# Shaping a minibinder to a bacterial transglycosylase

A surface that mixes oily and polar groups asks two things of a binder: cover the hydrophobic side chains closely, and avoid burying charges or hydrogen-bonding groups without partners. The site considered here, on a bacterial transglycosylase SLT domain-containing protein, poses this problem with aromatic rings and aliphatic side chains set among acidic and basic residues.

Target sequence: MTLLLLVSNIAFAAPNYQEISLANRYELRQSLTSEALPISSFDSATKAVEWISYQSRNLRNKIPNESLRREWLRMVHYESTRFNLDPDLVLALIEVESGFNRFAISGVGASGLMQVMPFWKDLIGDTRDSLFDVRTNLRYGCIILKHYLEIEGQNIARGLARYNGSLGQDAYPKMVLAVWHAKYRYTGNAF

The starting design is a helical minibinder of 65 residues: MARRPLTPIERKMVAWFARILRERMGVEPTPEQLDRLLDDMDAAGVGQPSPENVMRFWRRMQARR

The predicted pose of the binder on its target:
Amino acid sequence: MTLLLLVSNIAFAAPNYQEISLANRYELRQSLTSEALPISSFDSATKAVEWISYQSRNLRNKIPNESLRREWLRMVHYESTRFNLDPDLVLALIEVESGFNRFAISGVGASGLMQVMPFWKDLIGDTRDSLFDVRTNLRYGCIILKHYLEIEGQNIARGLARYNGSLGQDAYPKMVLAVWHAKYRYTGNAF
Amino acid sequence: MARRPLTPIERKMVAWFARILRERMGVEPTPEQLDRLLDDMDAAGVGQPSPENVMRFWRRMQARR
Repeated sequence: MTLLLLVSNIAFAAPNYQEISLANRYELRQSLTSEALPISSFDSATKAVEWISYQSRNLRNKIPNESLRREWLRMVHYESTRFNLDPDLVLALIEVESGFNRFAISGVGASGLMQVMPFWKDLIGDTRDSLFDVRTNLRYGCIILKHYLEIEGQNIARGLARYNGSLGQDAYPKMVLAVWHAKYRYTGNAF
Repeated sequence: MARRPLTPIERKMVAWFARILRERMGVEPTPEQLDRLLDDMDAAGVGQPSPENVMRFWRRMQARR
């Protein structure tokens, strides 16, 4: 792993063999080193254990492998909180968008856990990024959701409608909010 | 009246709009046209900034004369 991050002439295993810009190599390096993510996005190790345990129960059927499930939960928490998003809301969004299927593809090309449209790679990222990489998909989806929430002054329902492309309609926001409140909302004292 | 400052993503969107219009439609938009396009797409609320939506809202804007 670390050897792929050295400033060497070794080509990265990118999806299409092309040379990766220095900025994209830095971003890829950050992604790889964050595979060993600390619990730094949590207030404490105790809070991390409590939240991960709570959400792991919700995801047992969706992600049966416990080690993978805990890894994905850490990624969701980290990417959500670094963009000032509620990780519980992001989990609810992922369920509605893909059912936690990392390889989901819609009829119009929305890809991965948060159903990110490929043109976002051209717009804010790198066309060489894989939207089926869990952490990369979460990063794109969280940046996009943050953007739409900012535009809507943190109105969650309207931000969700923008995320889905249905502002002025309430079916999608209601579905995500219902899943959020019924399943993923963690209060820390609900046990 | 004066618009609110653009977010960093909105600044990228305006550059993206110009790129799409040049590449797909052979049009060189003015800064004022790009600002209006962003406003129109924002007001519609249902469009994501896909190339198809950029072209569709551009055509709508041109038709309004």

At the outset, the binder's first helix lies against target residues F119, W120, D122, L123, I124, I143 and H147. Its second helix reaches the target's R162, and the following loop rests on the target's F119, W120 and L123.

All the structures here are models, and every effect on binding comes from calculation rather than experiment. Each trial makes one or more swaps in the reference, the best design so far, and is compared with it.

## Trial 1: R11K

The binder's R11, in the first helix, has no lasting contact with the target. With lysine in its place, predicted binding is essentially unchanged, and the starting design remains the reference. K11 also stays clear of the target, so the swap probably just trades one positive charge for another outside the interface.

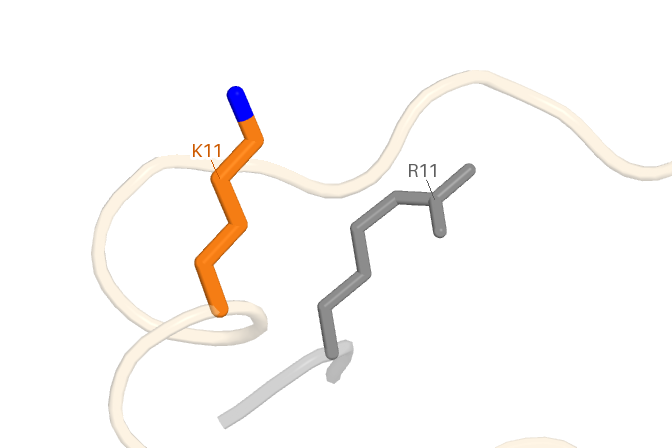
R11K, with no target residue near enough to draw; in the close-ups, the old side chain is gray, the new one orange and target residues blue. Here and below, any dashes link polar atoms that lie close in one sampled model; the description keeps to bonds found in a majority of the models.

## Trial 2: Q48R

Q48, in the binder's loop after the second helix, lies against the target's F119 and hydrogen-bonds to the backbone of its Y163. Arginine reduces predicted binding and is dropped. The variant has no reliable pose, so its contacts are unknown. A longer, charged side chain may fit poorly where a neutral amide serves both a ring and a backbone group.

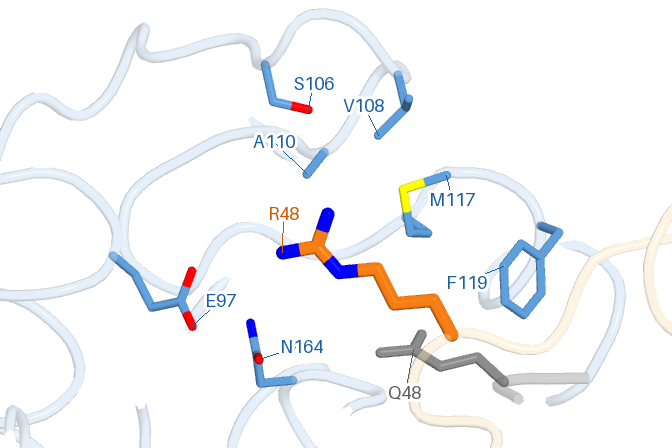
Q48R overlaid on the earlier design's pose, with target residues including M117, F119 and N164.

## Trial 3: E10L

The binder's E10, in the first helix, rests against the target's H147. Predicted binding is reduced with leucine, and the reference stays. The models cannot place this variant with confidence. Leucine removes a carboxylate, and one possibility is that a polar group suits the neighborhood of this histidine better than a hydrocarbon does.

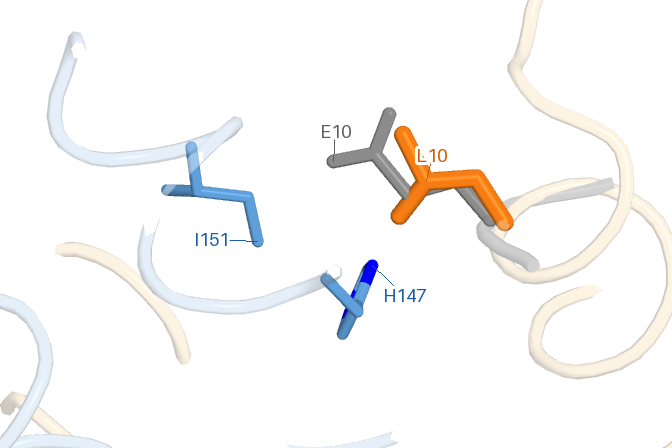
E10L with target residues H147 and I151.

## Trial 4: I9W

Next door, the binder's I9 makes nonpolar contact with the target's I143 and H147. Tryptophan here gives reduced predicted binding and is not kept. No dependable pose emerges, but the large, rigid indole plausibly needs more room than the helix leaves against the target.

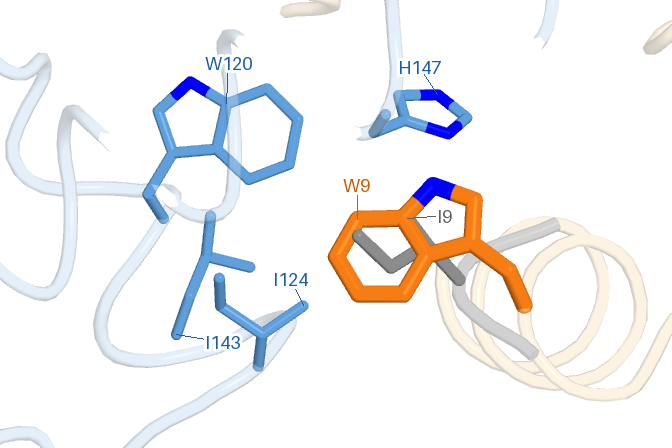
I9W overlaid on the earlier design's pose, with target residues W120, I124, I143 and H147.

## Trial 5: R4E

R4, in the binder's N-terminal loop, only grazes the target's I151. Reversing its charge reduces predicted binding, so arginine stays. The variant's placement is uncertain, and so faint an original contact does not explain the loss. Repulsion from the target's E150, adjacent to I151, is one guess.

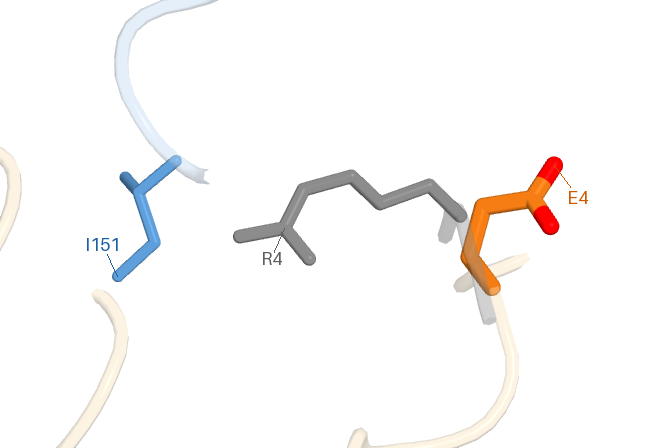
R4E with target residue I151.

## Trial 6: D42M

D42, in the binder's second helix, holds the target's R162 through both a salt bridge and a hydrogen bond from its own backbone. Methionine leaves predicted binding about the same and is not adopted. M42 keeps the backbone hydrogen bond but cannot form the salt bridge. In this design, the charge pair appears dispensable, or the flexible methionine makes up for it in some way the contacts do not reveal.

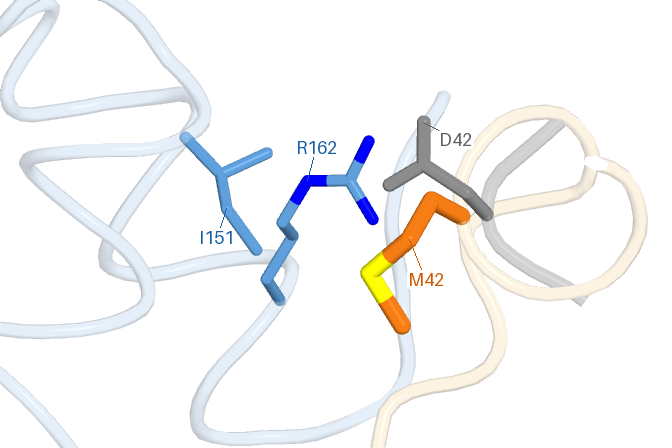
D42M with target residues I151 and R162.

## Trial 7: E10D

This swap shortens the binder's E10, which lies against the target's H147, by one methylene while keeping its charge. Predicted binding is greatly improved, and the variant becomes the reference.

D10 itself only brushes H147, and the binder's M13 loses its contact with that ring. In exchange, the binder's T7 gains a hydrogen bond to H147, and its R4 settles against the target's I151. The shorter acid probably lets the start of the helix seat differently while keeping the polarity that leucine lacked. A swap can thus act through its neighbors even as its own contact weakens.

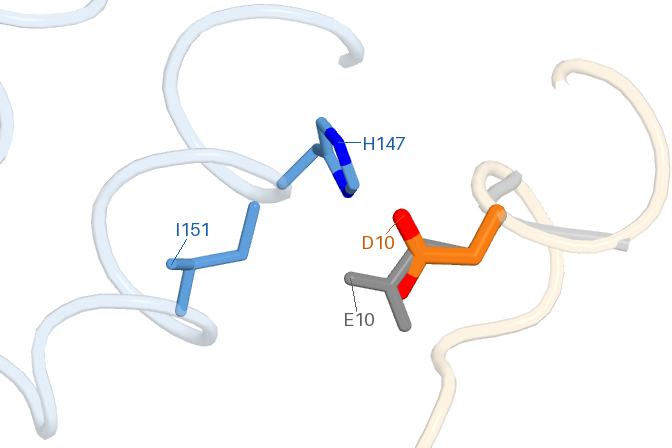
E10D with target residues H147 and I151.

## Trial 8: I9V+R11K

In the new reference, the binder's I9 touches the target's I124 and H147, while its R11 still has no stable partner. Together, the two swaps improve predicted binding, and both are carried forward.

V9 keeps the same two contacts, K11 makes none, and the binder's T7 now also leans on the target's E150. A smaller side chain at position 9 might allow a closer approach, consistent with the poor result for tryptophan. R11K made little difference alone, but that was in the starting design, so neither swap can be given the credit with certainty.

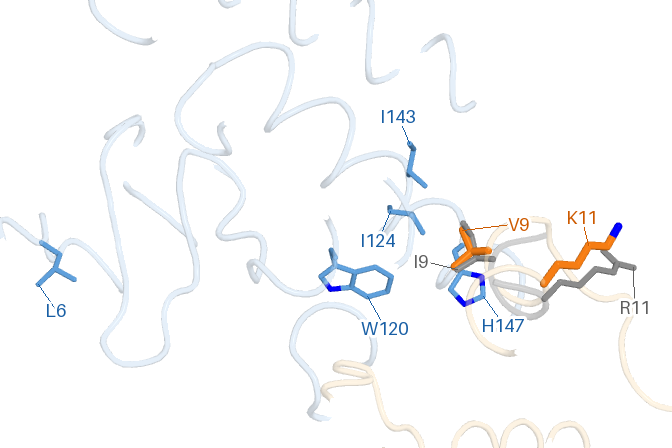
I9V+R11K with target residues including W120, I124, I143 and H147.

## Trial 9: D42F

The binder's D42 still makes its salt bridge and backbone hydrogen bond with the target's R162. With phenylalanine, predicted binding is sharply reduced, and the swap is discarded. There is no trustworthy pose to inspect. Since methionine also removed the charge and was tolerated earlier, the bulk and rigidity of the ring are likelier causes than the lost salt bridge alone.

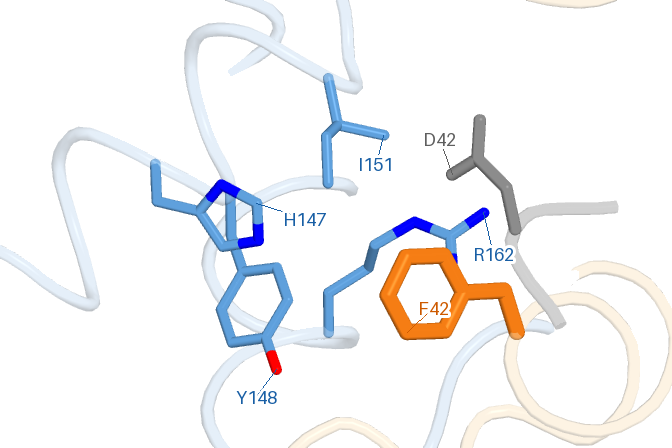
D42F with target residues H147, Y148, I151 and R162.

## Trial 10: A15P

A15 lies within the binder's first helix and makes no persistent contact with the target. Proline improves predicted binding and joins the reference.

P15 has no steady contact either, but others change. The binder's W16 gains a hydrogen bond to the target's D122, and its R19 trades a hydrogen bond to the D122 backbone for a salt bridge with the side chain. The binder's P49 loses touch with the target's L123. Proline lacks the amide hydrogen a regular helix needs and is usually disruptive. Here, a small distortion may aim W16 and R19 more favorably at D122.

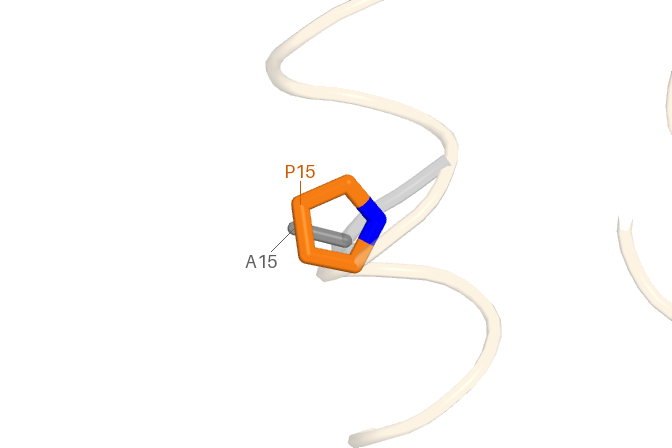
A15P, with no target residue near enough to draw.

## Trial 11: G47N

G47, in the binder's loop after the second helix, hydrogen-bonds through its backbone to the target's Y148. Asparagine brings a large reduction in predicted binding, so glycine is retained. The variant does not settle into a credible pose. Glycine takes little space and allows unusual backbone angles, and either property may be needed to present this bond.

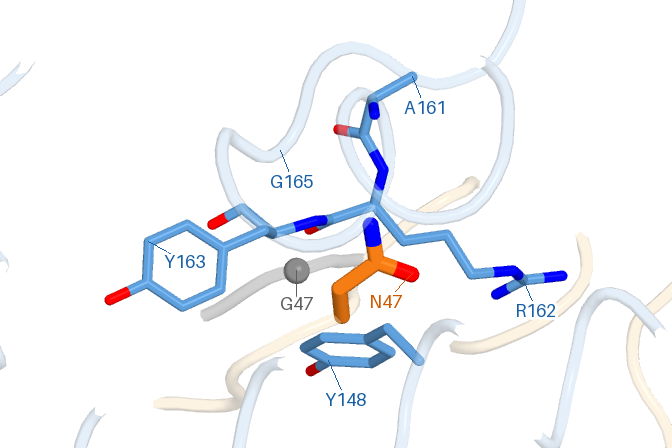
G47N overlaid on the earlier design's pose, with target residues including Y148, R162 and G165.

## Trial 12: G45L+G47Q

In the same binder loop, G45 lightly touches the target's R162 and L167, and G47 makes the backbone bond to its Y148. Predicted binding is strongly reduced when both are replaced, and neither swap is kept.

L45 lies against the target's L167. Q47 contacts the target's G165 and hydrogen-bonds to its backbone, but the bond to Y148 is gone. New contacts evidently need not add up to a better interface. Losing G47 is a plausible cause, given the asparagine result, though the two swaps cannot be separated.

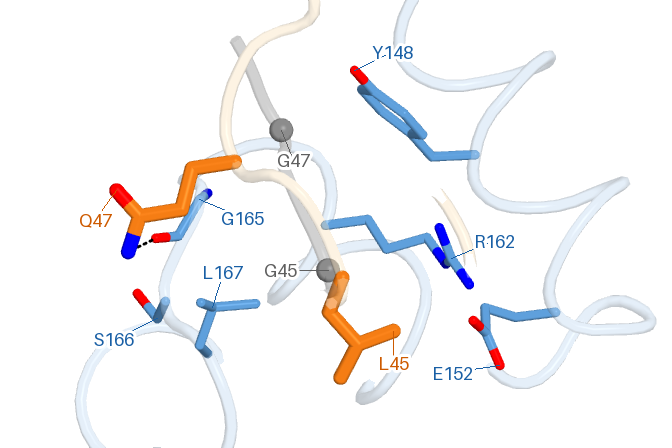
G45L+G47Q with target residues including Y148, R162, G165 and L167.

## Trial 13: D42K

Here lysine replaces the binder's D42, the salt-bridge and backbone hydrogen-bond partner of the target's R162. The swap greatly reduces predicted binding, and the reference stands. No confident placement is found. Lysine would put one positive charge beside another, probably a greater cost than the simple loss of charge with methionine.

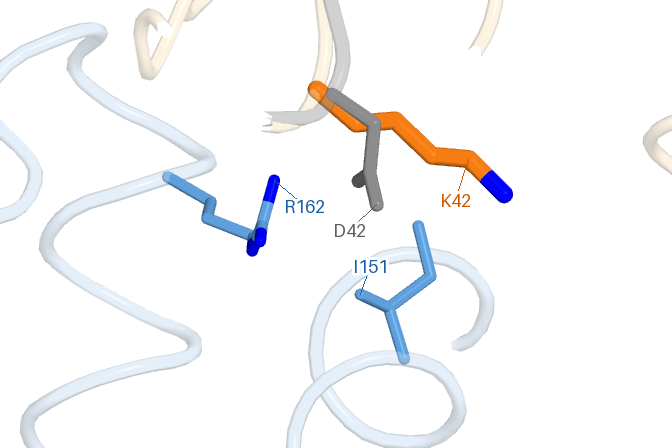
D42K overlaid on the earlier design's pose, with target residues I151 and R162.

## Trial 14: D42E

Glutamate keeps the charge of the binder's D42 but extends the side chain that pairs with the target's R162. Predicted binding is much reduced, so aspartate stays.

The binder shifts on the target, and E42 only skims I151 and R162, with neither the salt bridge nor the backbone bond. Length alone is an incomplete explanation, since methionine was tolerated, albeit in the starting design. More likely, a carboxylate here must be precisely placed, and the extra methylene misplaces it.

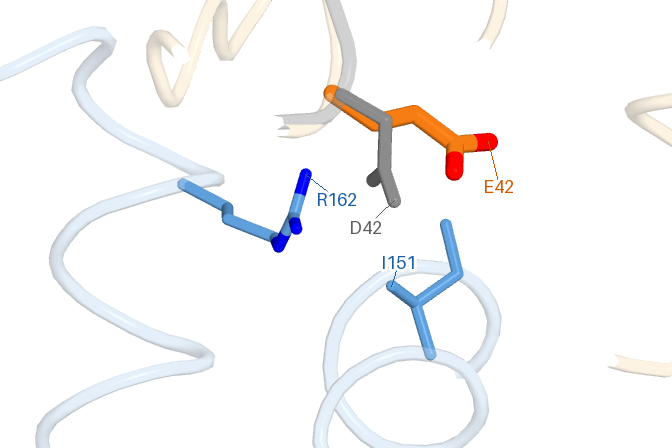
D42E with target residues I151 and R162, the old binder overlaid on the new pose.

## Trial 15: D10I

The binder's D10 makes only glancing contact with the target's H147. With isoleucine, predicted binding is heavily reduced, and the swap is rejected. The pose is too uncertain to read. Both hydrophobic replacements at this position fare poorly and aspartate beats glutamate, which suggests a preference for a short, polar side chain.

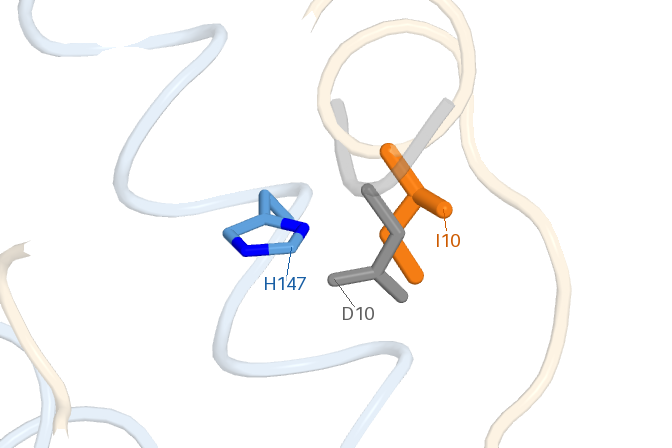
D10I with target residue H147.

## The resulting design

The best design is the reference from trial 10, carrying I9V+E10D+R11K+A15P. Its predicted binding is greatly improved over the start, and its interface is modelled with confidence.

Final sequence: MARRPLTPVDKKMVPWFARILRERMGVEPTPEQLDRLLDDMDAAGVGQPSPENVMRFWRRMQARR

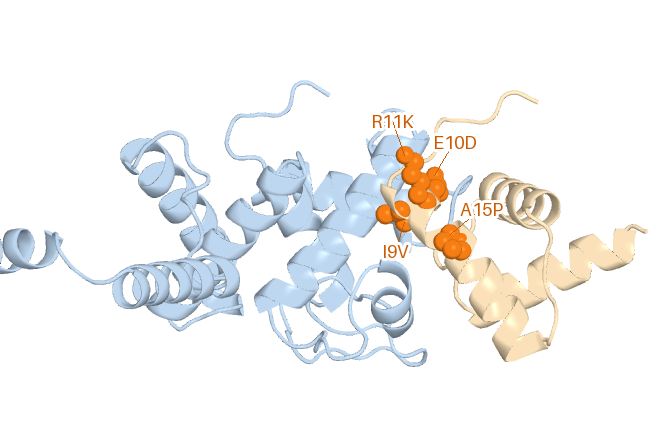
The whole final complex, with the target pale blue, the binder pale orange and side chains that differ from the start as orange spheres.

## What this target wants from a binder

The predictions favor nonpolar cover for the target's F119, W120, L123 and I124. The binder supplies it with V9, M13, W16 and the stem of K12 in the first helix, and with Q48 through P51 around F119. Of these, only positions 9 and 48 were varied: a compact aliphatic residue is preferred to tryptophan at 9, and glutamine, which finally hydrogen-bonds to the target's W120, is preferred to arginine at 48.

Around this patch, the models favor well-placed polar partners. The binder's T7 bonds to the target's H147, with a short acid nearby at binder position 10. Its W16 and R19 engage the target's D122, apparently helped by P15. Its D42 pairs with the target's R162, and its G47 backbone meets the target's Y148. The binder's R4 covers the target's I151, while binder position 11 accepts either arginine or lysine.

On the binder, the predictions argue against glutamate at 4, leucine or isoleucine at 10, and replacing the glycine at 47. At 42 they disfavor phenylalanine, lysine and even glutamate, though methionine was tolerated in the starting design. Overall, they favor small adjustments that seat existing contacts well over larger side chains that reach for new ones.